# Interface changes in a nanobody against a response regulator

The target is a two-component system response regulator from Actinomycetes.

Target sequence (possibly a single domain): MEAVSRRAAARATPPPTVVEIGDVRIDIQARQVHAGDELIPLTSKEFDVLAVLAVRHGAAVSRQQLMDEVWGDAYLAISRSLDVHVAQLRAKLRRPGLLTTIRNFGYRLGG

Starting nanobody, numbered sequentially: DVQLQASGGGSVQAGGSLRLSCVASQNIDKFETLGWYRQVPGSQRERVALIFNDFTIDAGSVEGRFTISRDNAKNSIYLQMNNLKPEDSAVYYCRASGSGAYWGQGTQVTVSS

Modelled complex:
């Protein structure tokens, strides 16, 4: 198995498990997020939503894909849980424009 | 149609280890996302770990004890589970997705104290 962190071209940059957008730093392996110099406490599900978006930063991610990758297919009827978690992420990160709603589709981080 | 065959479950005492395997009927490098999920009857399915390109994302609930990996030559996805606890008991499902989503049939993991 190729470890995610083994891309040779990235050795002079942050570890491949880290996504940076503006002053927001998302360490996926450590399950930590900083906004500026502040560590932002997230619930496990809030972090899971953020991480799914972060690995695809700059690309729109559908509601179906977010629900599947965070909660699994068996809970499609709980679609409002995703919206609540995105609202909490916005409130906690306090970075306007970081999380974009793509109307009738899903969400995007960054971009 | 893609078929996933999960295996490697079983009974183990707390503190033990298990390695789950999932063999795909097609080349797994075509899938955007590979993952392992678990479910206890009556509860929501929980994503345990996934691989997206160069990233792996683990659930906080597993506290770094599980490692997802892949072997493209064997069309296989693995979950190495260490320091198992009774709360890890569940049916574990592999999942692969790209243009569609495909699930394995599940493999039971039972951890006794």
């Amino acid at each position: 198995m190729e470890a995610v962190s083994r891309r040779a071209a990235a050795r002079a940059t942050p570890p491949p498990t880290v996504v940076e957008i503006g002053d927001v730093r998302i360490d996926i392996q450590a399950r930590q997020v900083h906004a500026g110099d502040e560590l932002i406490p997230l619930t496990s599900k809030e972090f899971d939503v953020l991480a799914v978006l972060a690995v695809r930063h700059g690309a729109a991610v559908s509601r179906q894909q977010l629900m599947d990758e965070v909660w699994g297919d068996a809970y499609l009827a709980i679609s409002r849980s995703l919206d609540v978690h995105v609202a909490q992420l916005r409130a906690k990160l306090r970075r306007p424009g970081l999380l974009t709603t793509i109307r009738n589709f899903g969400y995007r981080l960054g971009g | 149609d893609v078929q996933l065959q999960a295996s490697g479950g079983g009974s183990v005492q707390a503190g033990g280890s298990l390695r789950l395997s999932c063999v795909a009927s097609q080349n797994i490098d075509k899938f955007e996302t590979l993952g392992w999920y678990r479910q206890v009857p009556g509860s929501q399915r929980e994503r345990v770990a996934l691989i997206f390109n160069d990233f792996t994302i683990d659930a906080g609930s597993v506290e770094g004890r599980f490692t997802i990996s892949r072997d493209n030559a064997k069309n296989s996805i693995y979950l190495q589970m260490n320091n198992l606890k009774p709360e890890d008991s569940a049916v574990y499902y592999c999942r692969a997705s790209g243009s569609g989503a495909y699930w394995g049939q599940g493999t039971q993991v039972t951890v006794s104290s």

All structures and outcomes are computed predictions, and none is confirmed by experiment.

## Round 1: F55M, I57E

The starting binder is the first reference. Its CDR2 residue F55 rests on target P16, T17, V19, I28 and V55, and its I57 on target A51, V52 and V55. The short version for this pair: likely much worse binding. No reliable complex emerges, plausibly because glutamate brings charge onto a nonpolar helix face.

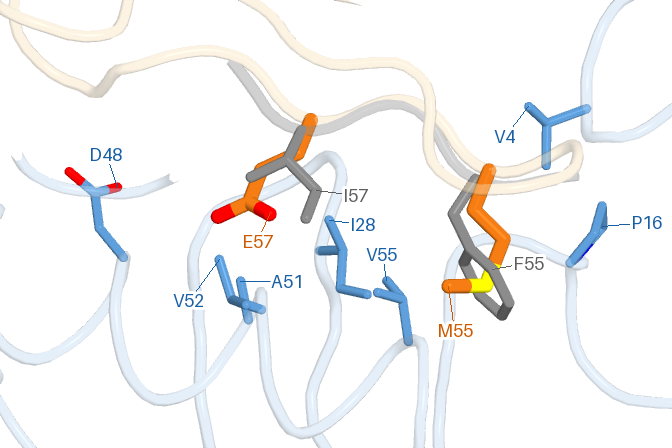
F55M and I57E overlaid on the reference pose, with old side chains gray, new ones orange and target residues, including I28, A51 and V55, blue. In every panel, a dashed line is a polar contact in that particular model; the text goes by what most predictions agree on, which may be fewer bonds.

## Round 2: L50Q, F52R, N53M, R95W

In CDR2, L50 touches target E69, F52 touches target V55 and R56, and N53 has no steady partner. CDR3 residue R95 forms a salt bridge with target D68. These changes are predicted to strongly disfavor binding. The binder's placement becomes uncertain, perhaps because the bridge disappears and the new arginine repels target R56.

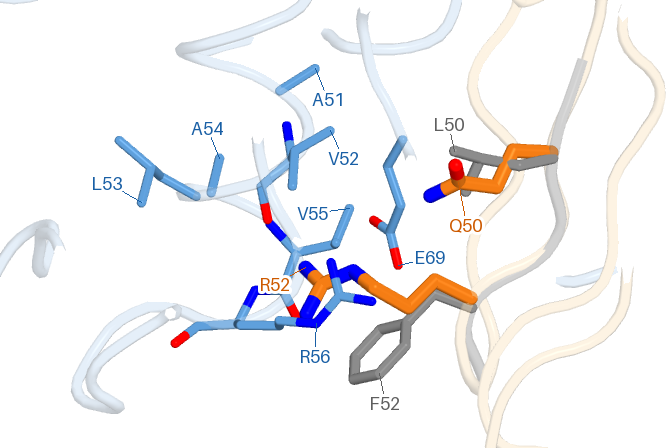
F52R and L50Q overlaid near target V55, R56 and E69.

## Round 3: T56R, I57D

Binder T56 grazes target I28, while binder I57 covers target A51, V52 and V55. Compared with the reference, the pair produces far looser predicted binding. No dependable pose results. As in round 1, burying a carboxylate at position 57 is a likely cost.

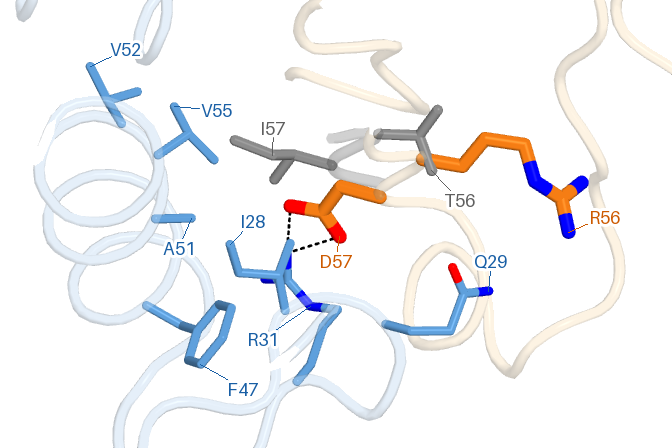
I57D and T56R with target I28, R31, A51 and V55.

## Round 4: F52Q, F55I, T56N, A59W

Binder F52 and F55 both meet target V55, while binder T56 and A59 brush target I28 and R31, respectively. In short, binding is likely much worse. With no trustworthy pose the cause is unclear, though polar glutamine may suit target V55 poorly.

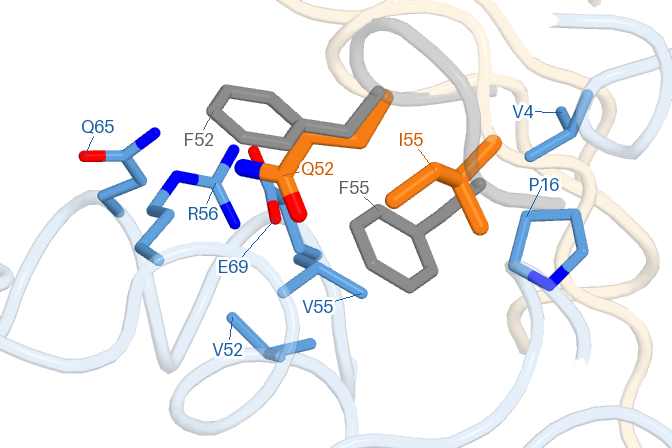
F55I and F52Q overlaid near target P16, V55 and R56.

## Round 5: F52I, F55A, T56I

Binder F52 lies against target V55 and R56, binder F55 spans the patch around target T17 and V55, and binder T56 grazes target I28. These CDR2 changes are predicted to favor binding, and the variant becomes the reference.

The pose shifts. Binder I52 keeps both partners, A55 retains only target V55, and I56 reaches target P14. Binder E32 gains a salt bridge to target R56, while binder R47 stops resting against target E69. Smaller nonpolar side chains at 52 and 55 may let the loop settle better, but no single change is isolated.

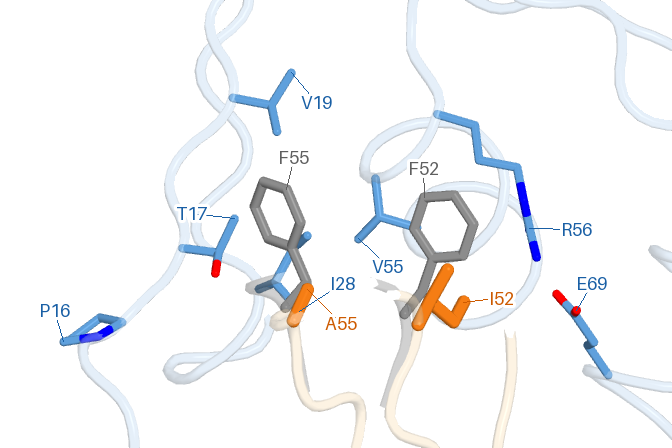
F55A and F52I with target P16, I28, V55 and R56.

## Round 6: I56D, I57W

Binder I56 touches target P14, and binder I57 sits on target A51, V52 and V55. Relative to the reference, modelled binding is far looser. No clear pose forms. Tryptophan may be too bulky for this helix face, and aspartate is a poor partner for proline.

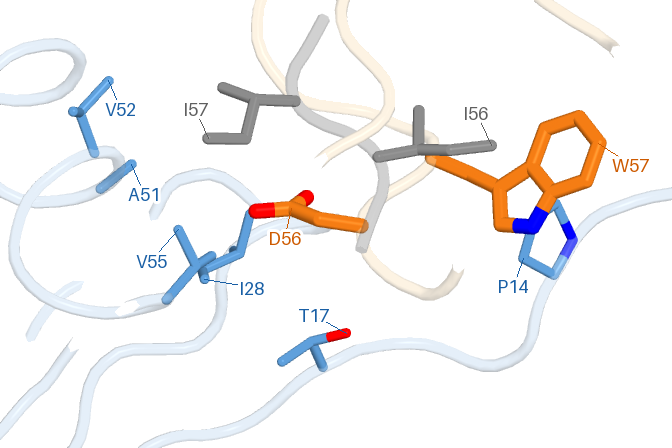
I57W and I56D overlaid near target P14, A51 and V55.

## Round 7: D54L, I57F, A59N, R95Y

Binder D54 and A59 skim target P14 and R31, respectively. Binder I57 covers the nonpolar helix face, and R95 pairs with target D68. The short version for this set: likely much worse binding.

In a shifted pose, binder L54 meets target P14 and P15, F57 meets target I28 and A51, and N59 has no steady partner. Binder Y95 touches target D68 and hydrogen-bonds to target E69. Losing the bridge at 95 and some coverage of target V55 may outweigh the gains, which include a bridge from binder R45 to target D73.

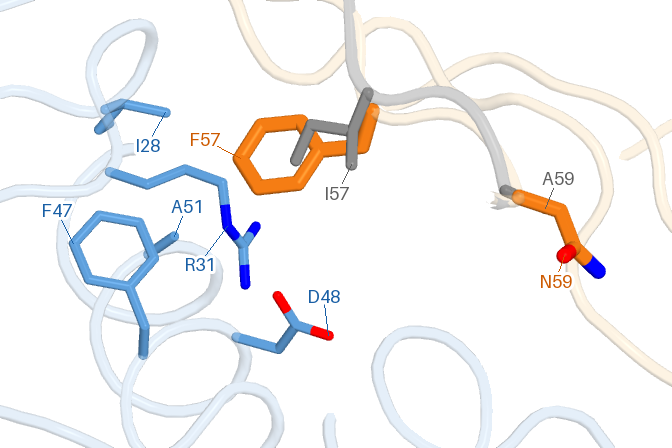
I57F and A59N near target I28, R31 and A51, with the old binder overlaid on the new pose.

## Round 8: E32I, L50Y

CDR1 residue E32 bridges to target R56 and hydrogen-bonds to target Q65, while binder L50 touches target E69. The pair is predicted to strongly disfavor binding. The pose is unresolved, possibly because isoleucine makes neither polar contact and tyrosine crowds the leucine's space.

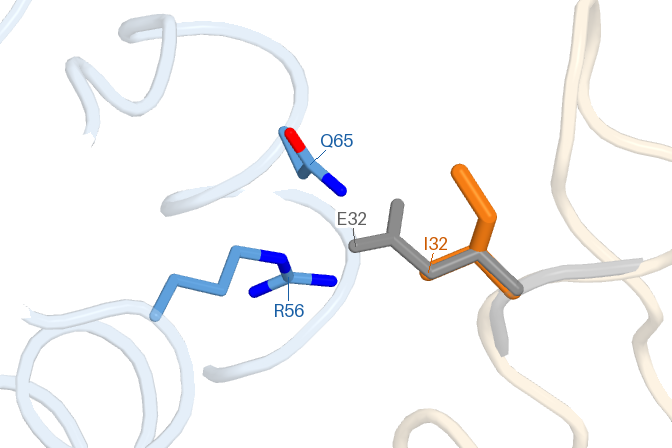
E32I overlaid near target R56 and Q65.

## Round 9: T33V, L50K, I57L

CDR1 residue T33 hydrogen-bonds to target R56 and E69. Binder L50 also meets target E69, and binder I57 occupies the helix face. Against the reference, these changes produce far looser computed binding. No reliable complex emerges. Losing the hydroxyl at 33 or the leucine at 50 could be responsible, and I57L cannot be judged separately.

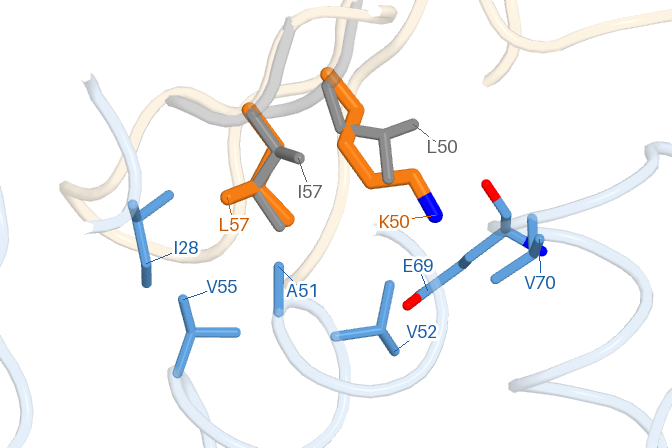
I57L and L50K overlaid near target V52, V55 and E69.

## Round 10: L50G, I52R, D58N

Binder L50 touches target E69, I52 touches target V55 and R56, and the backbone of D58 hydrogen-bonds to target R31. In brief, much worse binding is expected. Placement is uncertain, perhaps because glycine leaves a gap and arginine puts positive charge beside target R56.

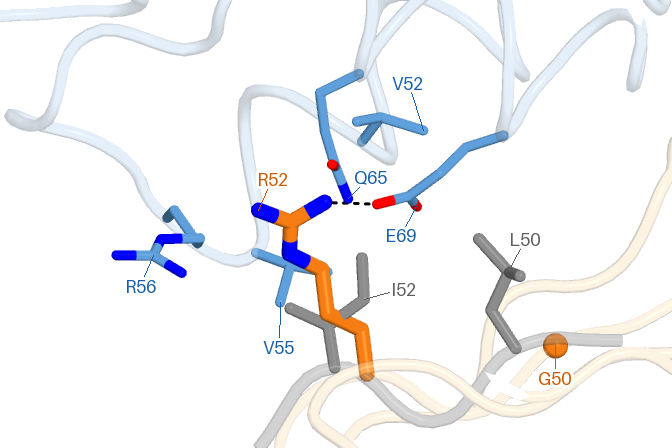
I52R and L50G with target V55, R56 and E69.

## Round 11: A55I, S97A

Binder A55 touches target V55, while CDR3 residue S97 has no steady partner. The pair is predicted to favor binding and is carried into the reference.

Binder I55 still meets target V55, A97 makes no lasting contact, and I56 leaves target P14. Isoleucine may cover the valine more fully than alanine does, but the contacts do not clearly explain the gain.

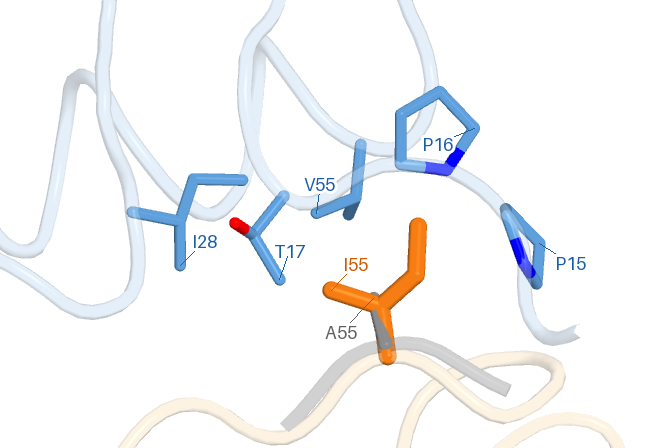
A55I with target P16, T17, I28 and V55.

## Round 12: D54Q, I56L, I57S, R95Y

Binder D54 lacks a steady partner, I56 grazes target I28, I57 covers the helix face, and R95 bridges to target D68. Compared with the reference, predicted binding is far looser.

The binder shifts, with its Q54 reaching target P15 and its Y95 hydrogen-bonding to target E69, while its L56 and S57 hold no steady contact. Framework R47 loses its bridge to target D48 and approaches the like-charged target K45. Losing a nonpolar anchor and these bridges probably explains the decline.

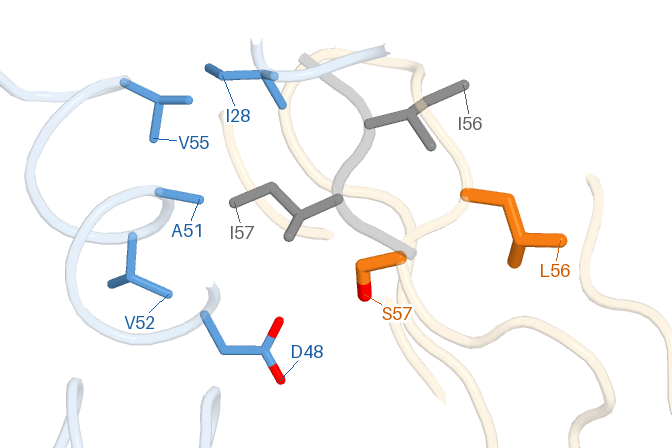
I57S and I56L with target I28, D48, A51 and V55.

## Round 13: T33E, I55A

Binder T33 hydrogen-bonds to target R56 and E69, and binder I55 rests on target V55. The short version here: likely much worse binding. No dependable pose results. Since alanine at 55 is tolerated in round 5, the likelier cause is repulsion between the new glutamate and target E69.

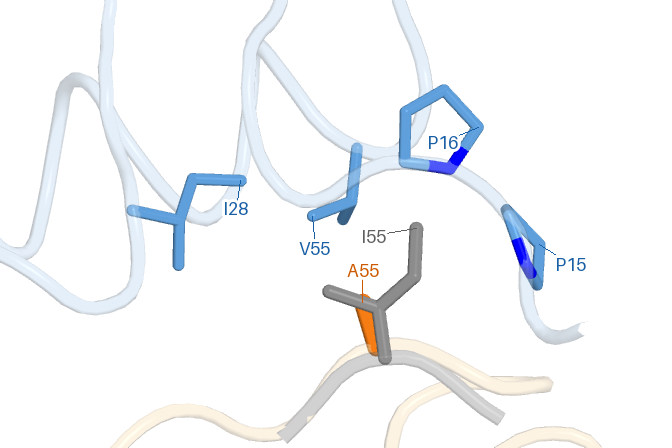
I55A overlaid near target P16, I28 and V55.

## Round 14: E32D, T33N, I55M, R95Y

Binder E32 and T33 form a polar network with target R56, Q65 and E69. Binder I55 touches target V55, and R95 pairs with target D68. The set is predicted to strongly disfavor binding. The pose is unresolved. The CDR1 changes preserve polarity but may spoil the network's geometry, and tyrosine cannot replace the salt bridge.

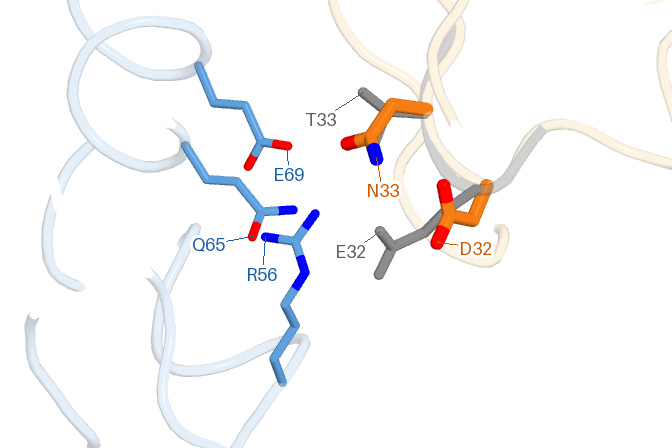
T33N and E32D overlaid near target R56, Q65 and E69.

## Round 15: T33S, I52V, D54G, I57L

Binder T33 bonds to target R56 and E69, I52 meets target V55 and R56, D54 has no steady partner, and I57 covers target A51, V52 and V55. Compared with the reference, these changes produce tighter predicted binding, and all are carried forward.

Binder S33 keeps the bond to target E69, and binder V52 keeps both partners. Binder L57 lies on target V52 and V55 and takes over from binder D58 the backbone hydrogen bond to target R31. Framework Y37 gains a bond to the backbone of target E69, and framework R47 settles against target D48, though near the like-charged target R31. Trimming side chains at 33 and 52 while preserving their chemistry may allow a closer fit.

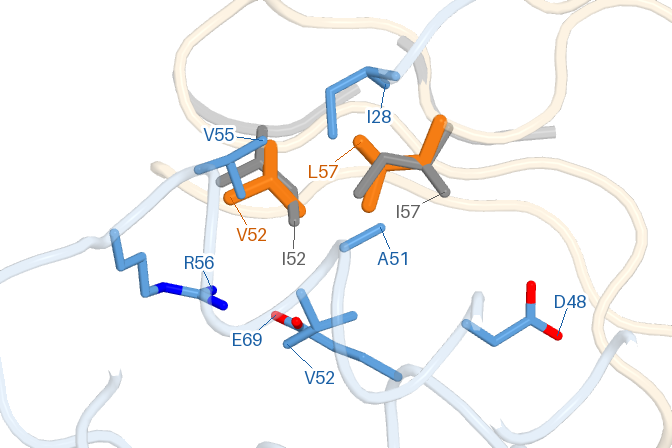
I57L and I52V with target A51, V52, V55 and R56.

## Round 16: N53I, D58M, R95K

Binder N53 now hydrogen-bonds to the backbone of target V55, D58 sits near the like-charged target D48, and R95 bridges to target D68. In short, binding is likely about the same, and the reference stays.

In a shifted pose, binder I53 lies against target V55 and R56, M58 grazes target D48, and K95 keeps the bridge. Binder R47 gains bonds to the backbone of target V70 and W71, while binder S33 and Y37 lose theirs to target E69. Gains and losses may cancel.

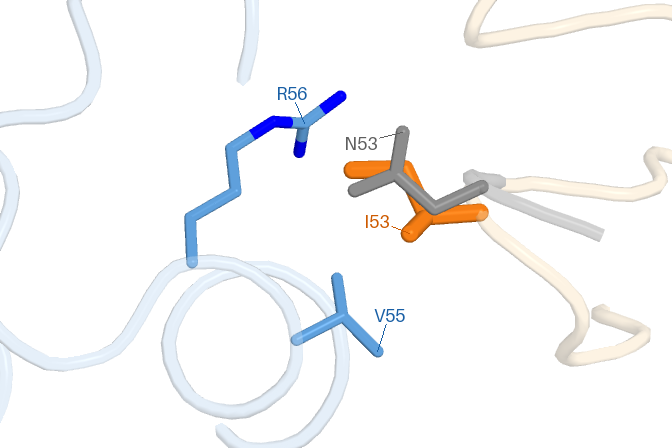
N53I with target V55 and R56.

## Round 17: L50I, V52Y, I56L, R95N

Binder L50 touches target E69, and binder V52 meets target V55 and R56. Binder I56 brushes target I28, and R95 pairs with target D68. These changes are predicted to strongly disfavor binding. No clear pose forms, possibly because tyrosine crowds the site and asparagine removes the bridge.

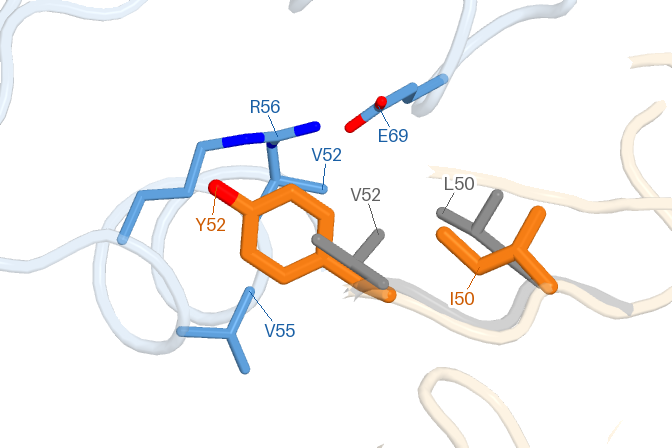
V52Y and L50I overlaid near target V55, R56 and E69.

## The resulting design

The best design comes from round 15 and is predicted to bind far better than the start. It carries T33S, F52V, D54G, F55I, T56I, I57L and S97A.

Final sequence: DVQLQASGGGSVQAGGSLRLSCVASQNIDKFESLGWYRQVPGSQRERVALIVNGIILDAGSVEGRFTISRDNAKNSIYLQMNNLKPEDSAVYYCRAAGSGAYWGQGTQVTVSS

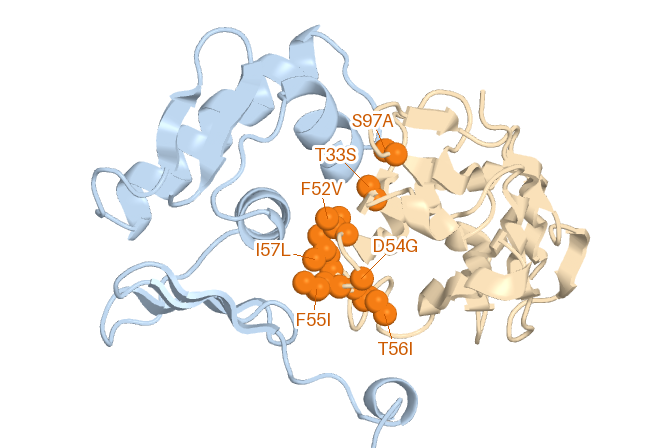
The final complex, with the target pale blue, the binder pale orange and side chains that differ from the start as orange spheres.

## What the target wants from a binder

Because changes always come in groups, these preferences are inferred. The predictions favor aliphatic CDR2 side chains around target V55: valine or isoleucine at binder position 52, isoleucine at 55 (alanine is tolerated), and leucine or isoleucine at 57.

Around this patch they favor polar complementarity: binder E32 opposite target R56, a small hydroxyl residue at 33 for target E69, and arginine or lysine at 95 for target D68. Binder L50 rests on target E69, while framework Y37 and R47 bond to the backbone of target D68 and E69, with R47 also bridging to target D48.

The predictions argue against replacing binder E32 or L50, losing the hydroxyl at 33 or the charge at 95, placing arginine, glutamine or tyrosine at 52, and placing acidic, small polar or aromatic side chains at 57.